User: How can a binder grip an exposed strand whose backbone needs hydrogen-bond partners, while also satisfying the charged and greasy side chains around it? The target is a glycerophosphoryl diester phosphodiesterase from Pseudomonadota, possibly a single domain of it, and the binder is a nanobody.

Target sequence: MPRGLLLDTLWSGWLETALTLDCIAVVCNQDLWDGSSVTQARSAGLRLLAYTVNDEWAAQRLTALGIDGIITDRVDLFAPAAG

Starting nanobody: QVQLVESGGGLVQAGDSLRLACAASGITSSIDYMGWFRQAPGKEREYIARISWDGGSTYYADSVKGRYTISRDNAKNTAYLQMNSLKPEDTANYYCAAALAYELGGIELLSLYWGQGTQVTVSS

The predicted pose of the binder on its target:
Amino acid sequence: MPRGLLLDTLWSGWLETALTLDCIAVVCNQDLWDGSSVTQARSAGLRLLAYTVNDEWAAQRLTALGIDGIITDRVDLFAPAAG
Amino acid sequence: QVQLVESGGGLVQAGDSLRLACAASGITSSIDYMGWFRQAPGKEREYIARISWDGGSTYYADSVKGRYTISRDNAKNTAYLQMNSLKPEDTANYYCAAALAYELGGIELLSLYWGQGTQVTVSS
């Protein structure tokens, strides 16, 4: 089963821990993603997810950063069919 | 509610030993591993030891390798850190951490939980 490391802060060693635990993804509080953290995680080959993204402006920012996916309570706003 | 409570810290002299314990309660999912971090004054938190919950693997930072031993009691959801040959530079607040595994949509998510810390002070 693929594994993801859930993060609410970028504590020292978060990236190494994700790799040591054989995670394929990091799932970060949306506020943790910026150009530096995205670059670090992507360079390590990890998929990048954000939680909990309920605001359209936040989703647009994360998309612009290249985040691979979001976790949301707002299925009515972010569902593909709801377009 | 997941809670981690550390115990066993204190003031000791260089060369002494201490045993820390971390009891996890409120566990509603599988523990993947338990481990220990420490944070000395003015320094960043350092990841020092980890044990998988099946006991199949351990990790130790070079700074503590050979002096510290991590172990577990799965029946009590408790991890222990035996610290031998303590040095003044081992003085720090020691935090227990547990990674709990949850399944979401075919992915196993690991969520880290932290204790409040227990102070270890090693005088010269």

Model: All structures and outcomes here are computed predictions, with no assay behind them. Numbering is sequential along each chain, not an antibody scheme.

The nanobody starts by pairing CDR3 with that strand. The backbone of its Glu108 hydrogen-bonds to that of target Pro2 and Gly4, and its Leu110 does likewise with target Gly4 and Leu6. Binder Asp32 and Glu108 form salt bridges with target Arg3. On the greasy side, binder Tyr33 and Leu110 touch target Leu21, while binder Leu112 and Trp114 meet target Trp11.

User: What does S111R do in CDR3?

Model: The modelled interface improves, and this variant becomes the current lead. Like serine, binder Arg111 rests against target Leu6, but its long, positive side chain also reaches target Asp8. That salt bridge plausibly explains the gain.

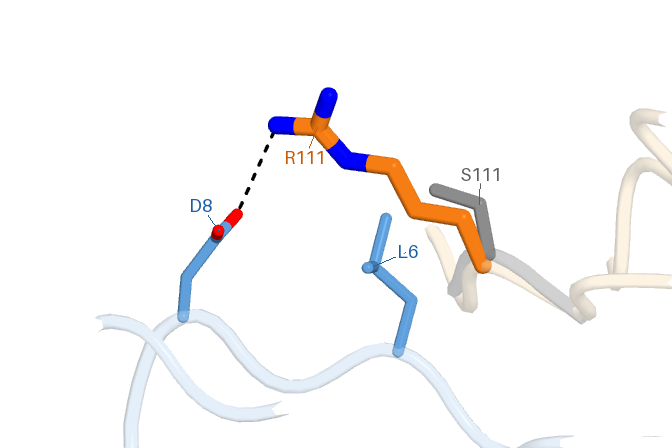
S111R beside target Leu6 and Asp8, with the old side chain gray, the new one orange and target residues blue. In every panel, a dashed line is a polar contact in that particular model; some don't hold up in repeat predictions, and the text doesn't count them.

User: What about L104T/I107V, also in CDR3?

Model: Predicted affinity is about the same, so the lead stands. Binder Leu104 touches target Ile71, whereas the smaller, more polar threonine finds no lasting partner. Binder Val107 keeps isoleucine's contact with target Pro2.

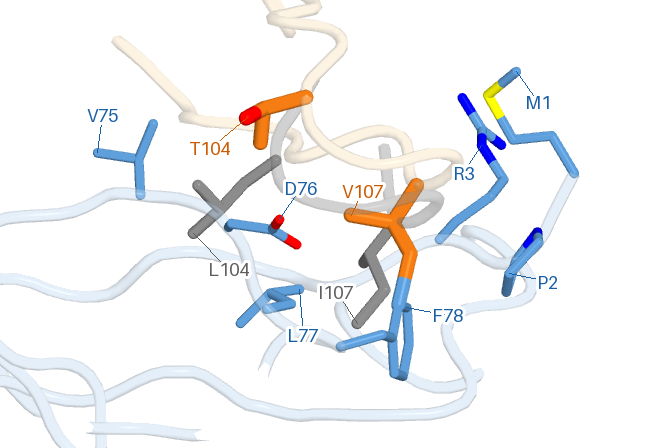
L104T/I107V with target Met1, Pro2, Arg3 and Val75 through Phe78.

User: And L104E/E108N?

Model: This variant ranks lower and is dropped. Binder Glu104 loses the hydrophobic contact with target Ile71. Binder Asn108 preserves the backbone pairing but, being neutral, cannot form a salt bridge with target Arg3. The bridge to target Asp8 also disappears. Lost charge pairing is a likely cause, though neither mutation is isolated.

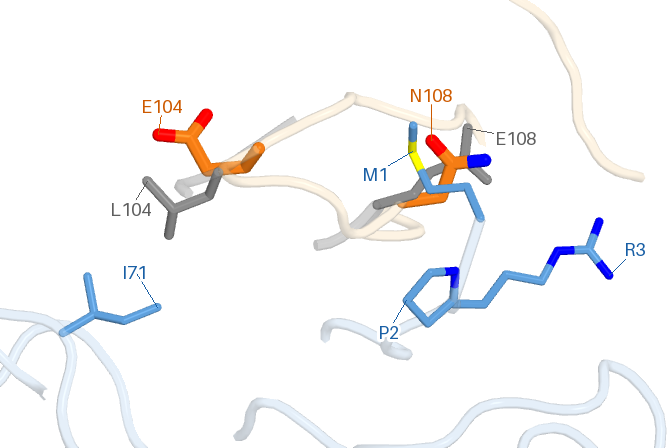
L104E/E108N with target Met1, Pro2, Arg3 and Ile71.

User: How does R50W/L104Y fare?

Model: Predicted affinity rises, and both mutations join Arg111 in the current lead. In CDR2, binder Arg50 touches only target Leu21, while tryptophan covers Thr17 as well. Binder Tyr104 keeps leucine's contact with target Ile71. Elsewhere, binder Leu112 gains target Leu5, and the bridge to target Asp8 is lost. A broad ring may suit this uncharged helical patch better than a positive charge, but either mutation could contribute.

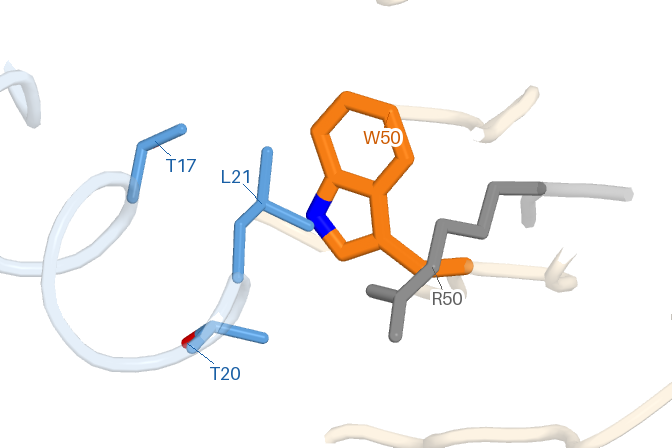
R50W beside target Thr17, Thr20 and Leu21.

User: What happens with Y104L/L110I?

Model: The ranking hardly moves, and neither is kept. Binder Leu104 lets go of target Ile71, and binder Ile110 trades target Leu21 for Leu5. The backbone bonds at position 110 survive, which may be why a side chain of equal size is tolerated.

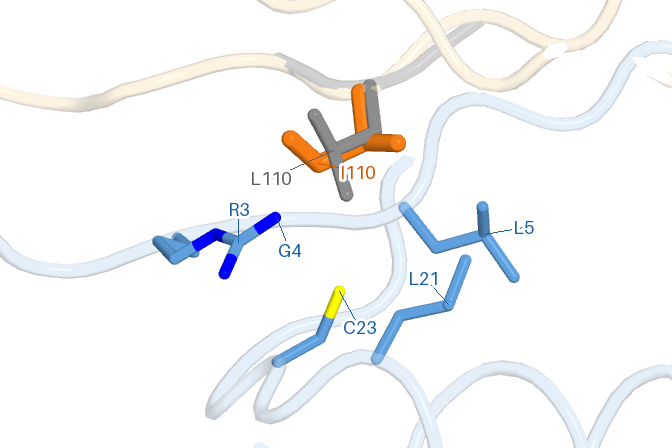
L110I among target Arg3, Gly4, Leu5, Leu21 and Cys23.

User: And L109I, in the paired stretch of CDR3?

Model: It is predicted to bind about equally well, leaving the lead unchanged. Binder Leu109 lies against target Gly4 and Val27, while isoleucine leans toward target Leu6. One aliphatic fit appears to substitute for another.

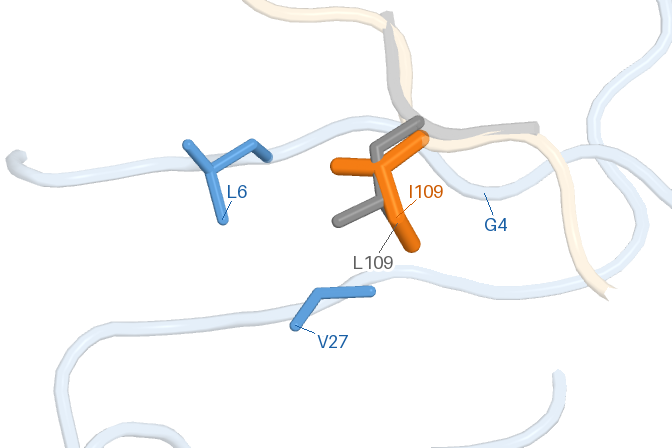
L109I near target Gly4, Leu6 and Val27.

User: What does I107F do?

Model: Predicted affinity holds level, so isoleucine stays. Binder Ile107 only grazes target Met1, Pro2, Gly4 and Leu49, whereas phenylalanine settles against target Pro2 and Ile24. The closer contact brings no evident benefit.

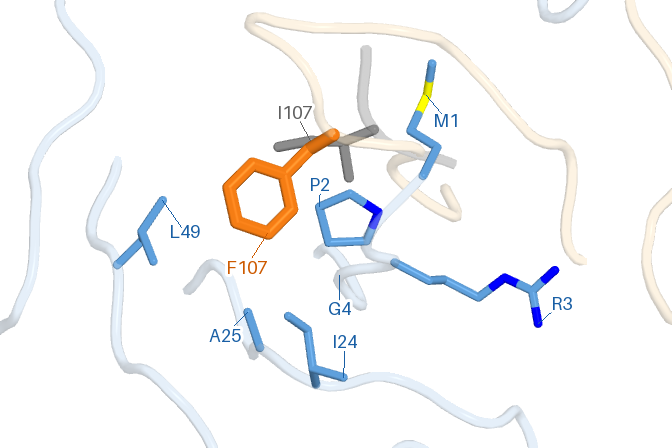
I107F with nearby target residues, including Pro2, Ile24 and Leu49.

User: What about W50R/E103R?

Model: The modelled interface deteriorates, and the pair is discarded. Binder Arg50 merely brushes target Thr20, giving up tryptophan's contacts with Thr17 and Leu21. In CDR3, binder Arg103 touches target Met1 as glutamate does. Uncovering the helix is a plausible cost, although the charge reversal may also matter.

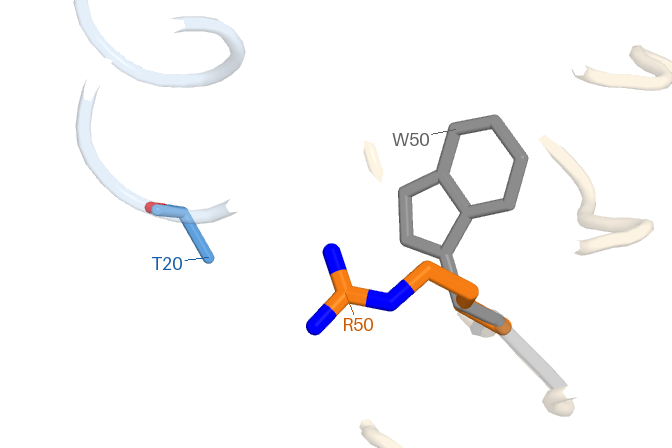
W50R near target Thr20, with the old binder laid onto the new pose.

User: And G106A in CDR3?

Model: It ranks about level with the lead and is not carried forward. Glycine and alanine both just skim target Met1 and Pro2, so the added methyl group seems to have little to grip.

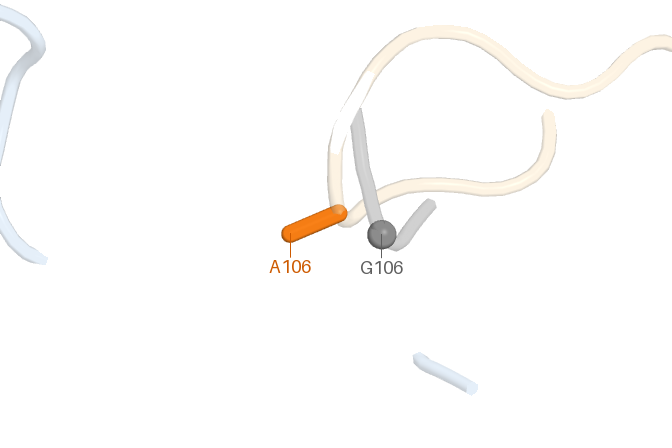
G106A, with no target residue close enough to be drawn.

User: How does I107L/L112Q compare?

Model: It is predicted to bind worse, so the lead remains. Binder Leu107 makes firmer contact with target Pro2 and Arg3. Further along CDR3, binder Gln112 keeps target Trp11 but loses Leu5. A polar amide probably suits those greasy neighbours poorly, though the mutations are not separated.

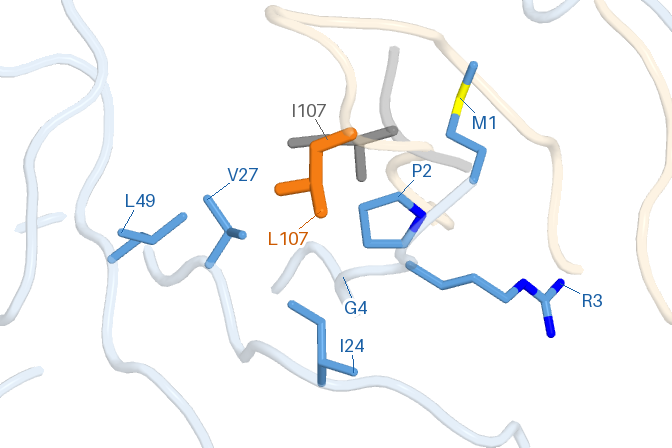
I107L with surrounding target residues, including Pro2, Arg3 and Ile24.

User: What about L109V?

Model: The modelled interface is about as good as before, and leucine stays. Binder Val109 exchanges target Gly4 and Val27 for Leu6. Binder Glu108 loses its backbone bond to target Pro2, while binder Tyr104 gains target Leu6 and Tyr51 and hydrogen-bonds to Thr52. Gains and losses may cancel.

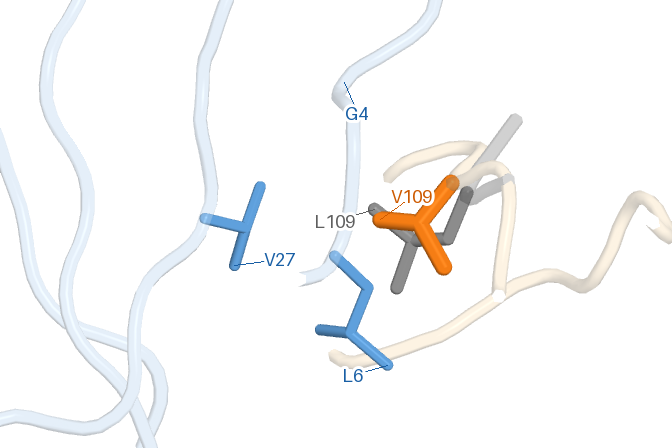
L109V beside target Gly4, Leu6 and Val27.

User: What comes of E103Y/L110W?

Model: Predicted affinity falls, and the variant is set aside. Binder Tyr103 loses target Met1. Binder Trp110 keeps its backbone bonds and target Leu21, trading Arg3 for Pro2 and Cys23. However, the nanobody shifts, and its Glu108 loses backbone pairing with target Pro2 and Gly4. The bulky ring may pry the strands apart, though E103Y could share the blame.

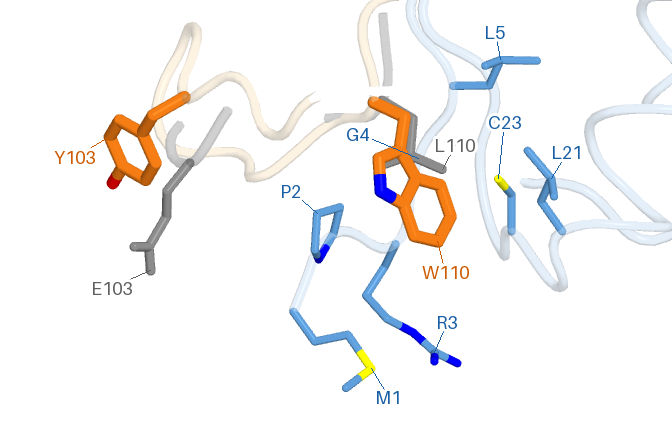
E103Y/L110W with target Met1 through Leu5, Leu21 and Cys23.

User: And R111Q?

Model: There is no real change in predicted affinity, and arginine is retained. Either residue rests on target Leu6. In the current lead, binder Arg111 already lacks its bridge to target Asp8, which may explain why removing the charge costs little.

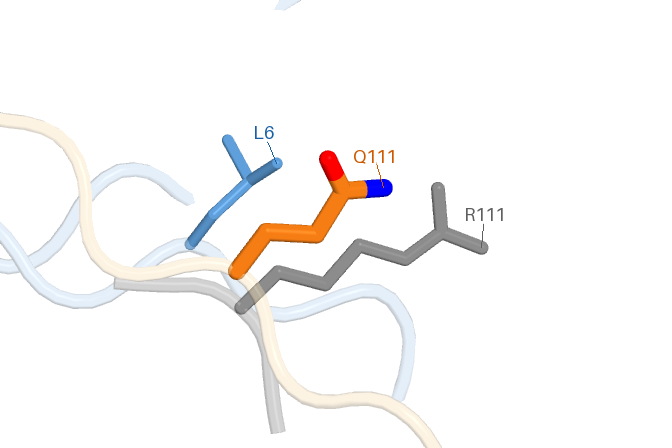
R111Q next to target Leu6.

User: What does L109F do?

Model: It ranks lower and is not adopted. Binder Phe109 touches target Gly4 and Val27 just as leucine does, but neighbouring binder Glu108 loses its backbone bond to target Pro2 and its salt bridge with Arg3. Since isoleucine and valine are tolerated, the ring may be too bulky for the paired strand to sit properly.

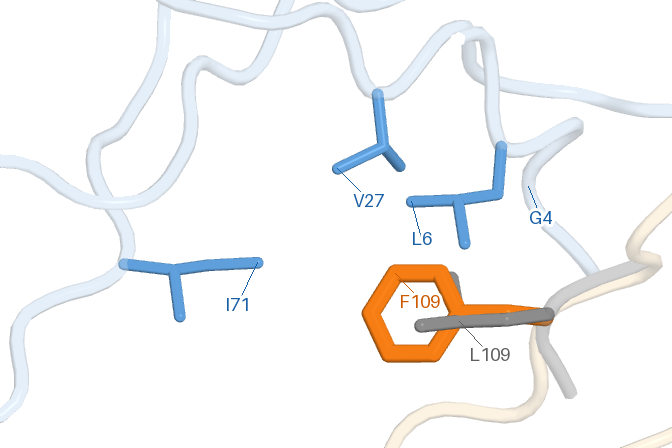
L109F among target Gly4, Leu6, Val27 and Ile71.

User: How about Y33Q/L112F?

Model: This variant is predicted to bind better and becomes the current lead. Binder Phe112 keeps leucine's contacts with target Leu5 and Trp11 and extends to Thr17 and Leu21. In CDR1, binder Gln33 largely withdraws from target Leu21, where tyrosine sits, and binder Leu110 leaves it too. In the framework, binder Arg45 gains a backbone hydrogen bond to target Ser12, and binder Tyr47 meets target Thr17. The mutations may cooperate, one vacating space that the other fills.

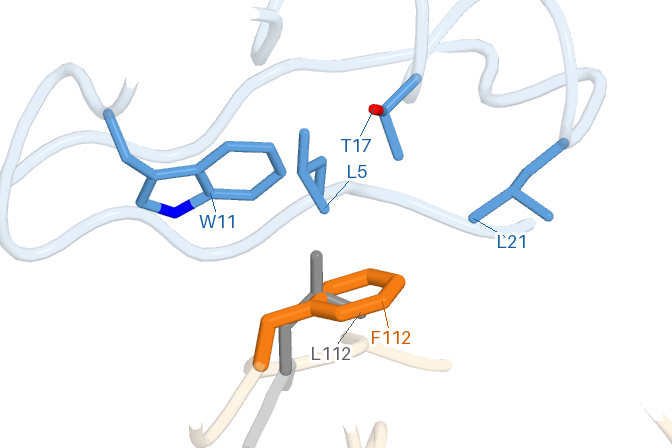
L112F with target Leu5, Trp11, Thr17 and Leu21.

User: What happens with Q33Y/I107L?

Model: Predicted affinity falls sharply, so both are rejected. Binder Tyr33 returns to target Leu21 and hydrogen-bonds to Arg3, both of which glutamine scarcely reaches. Binder Leu107 keeps target Pro2 but swaps Arg3 and Gly83 for Ile24. These contacts do not explain so large a drop.

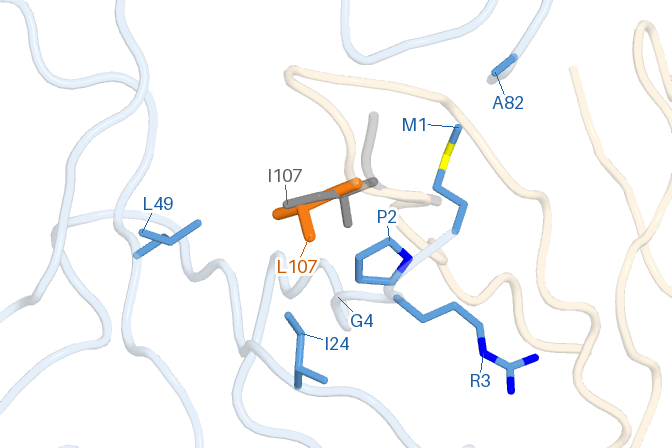
I107L with nearby target residues, including Pro2, Arg3, Ile24 and Ala82.

User: And Q33Y alone?

Model: It also ranks far lower, so glutamine stays. Binder Tyr33 again adds the hydrogen bond to target Arg3 and the contact with Leu21, so this mutation alone causes a large predicted loss despite making more contacts. One possibility is that binder Tyr33 and Phe112 crowd each other around target Leu21, in which case the penalty would depend on that neighbour.

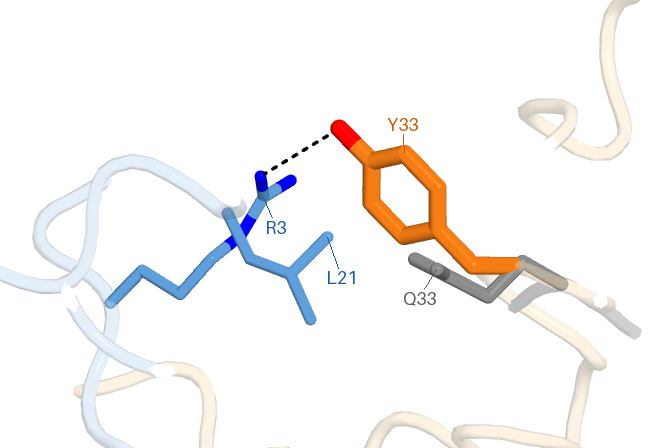
Q33Y beside target Arg3 and Leu21.

User: What about D32F, next door in CDR1?

Model: Predicted affinity is lower, and aspartate is kept. Binder Asp32 forms a salt bridge with target Arg3, while phenylalanine finds no stable partner. Binder Trp50 also slips off target Leu21. This single mutation suggests that the negative charge is useful here.

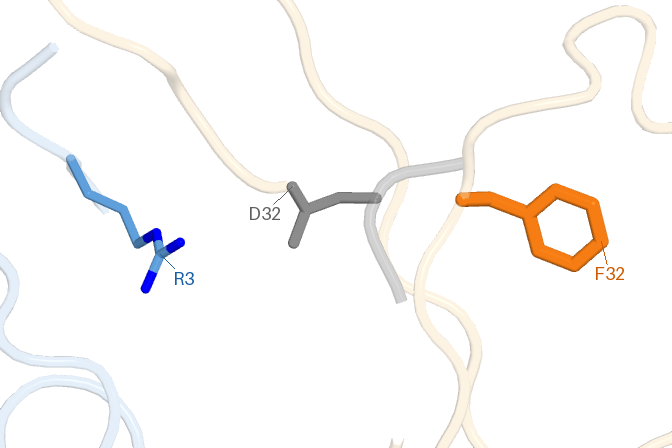
D32F near target Arg3.

User: How does Y104L/F112P fare?

Model: The modelled interface deteriorates greatly, and the lead holds. Binder Leu104 still touches target Ile71, but binder Pro112 retains only target Trp11, losing Leu5, Thr17 and Leu21. Proline is small and constrains the backbone, and Y104L is tolerated in an earlier pair, so F112P is the likelier cause.

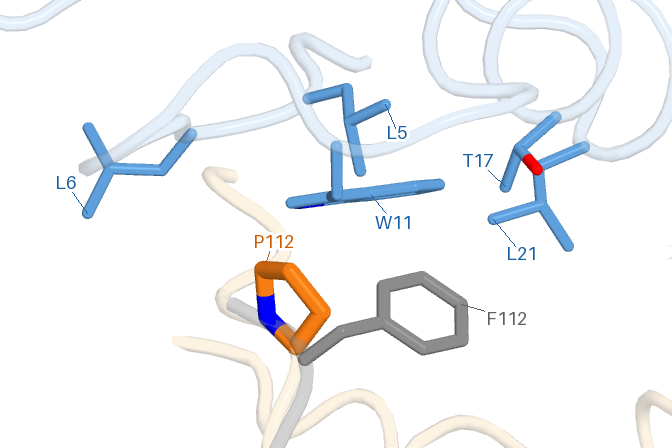
F112P with target Leu5, Leu6, Trp11, Thr17 and Leu21.

User: Which design is best overall, and what does this target want from a binder?

Model: The best carries Y33Q/R50W/L104Y/S111R/L112F. It ranks far higher than the start, and its interface is predicted with confidence.

Final nanobody: QVQLVESGGGLVQAGDSLRLACAASGITSSIDQMGWFRQAPGKEREYIAWISWDGGSTYYADSVKGRYTISRDNAKNTAYLQMNSLKPEDTANYYCAAALAYEYGGIELLRFYWGQGTQVTVSS

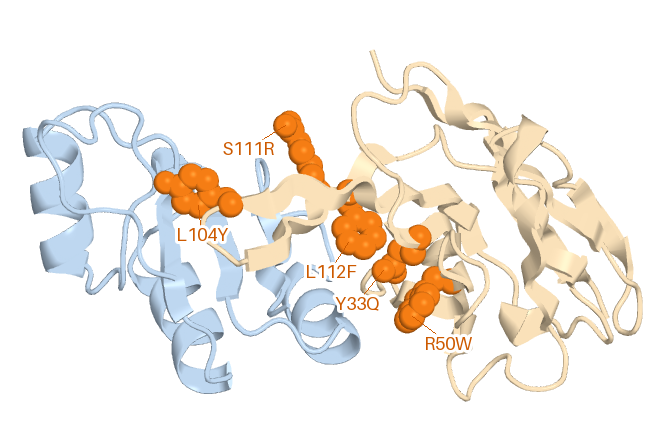
The whole final complex, with the target pale blue, the binder pale orange and side chains that differ from the start as orange spheres.

The predictions favor a CDR3 that pairs with the backbone of target Pro2, Gly4 and Leu6 through binder positions 108 and 110. Moderate aliphatic side chains suit binder positions 109 and 110. Around that pairing, they favor acidic binder residues at 32 and 108 facing target Arg3. Binder Arg111 can reach target Asp8, although that bridge comes and goes.

They also favor aromatic cover for the hydrophobic patch, with binder Phe112 spanning target Leu5, Trp11, Thr17 and Leu21, binder Trp50 on the helix, and binder Phe37 and Trp114 against target Trp11. The support for Trp50 and Phe112 comes from paired mutations. With Phe112 present, glutamine is strongly preferred to tyrosine at binder position 33. Binder positions 104, 106 and 107 appear more forgiving.

The changes to avoid, by these predictions, are removing the acids beside target Arg3, putting bulky rings at binder positions 109 or 110, placing glutamine or proline at 112, and combining Tyr33 with Phe112.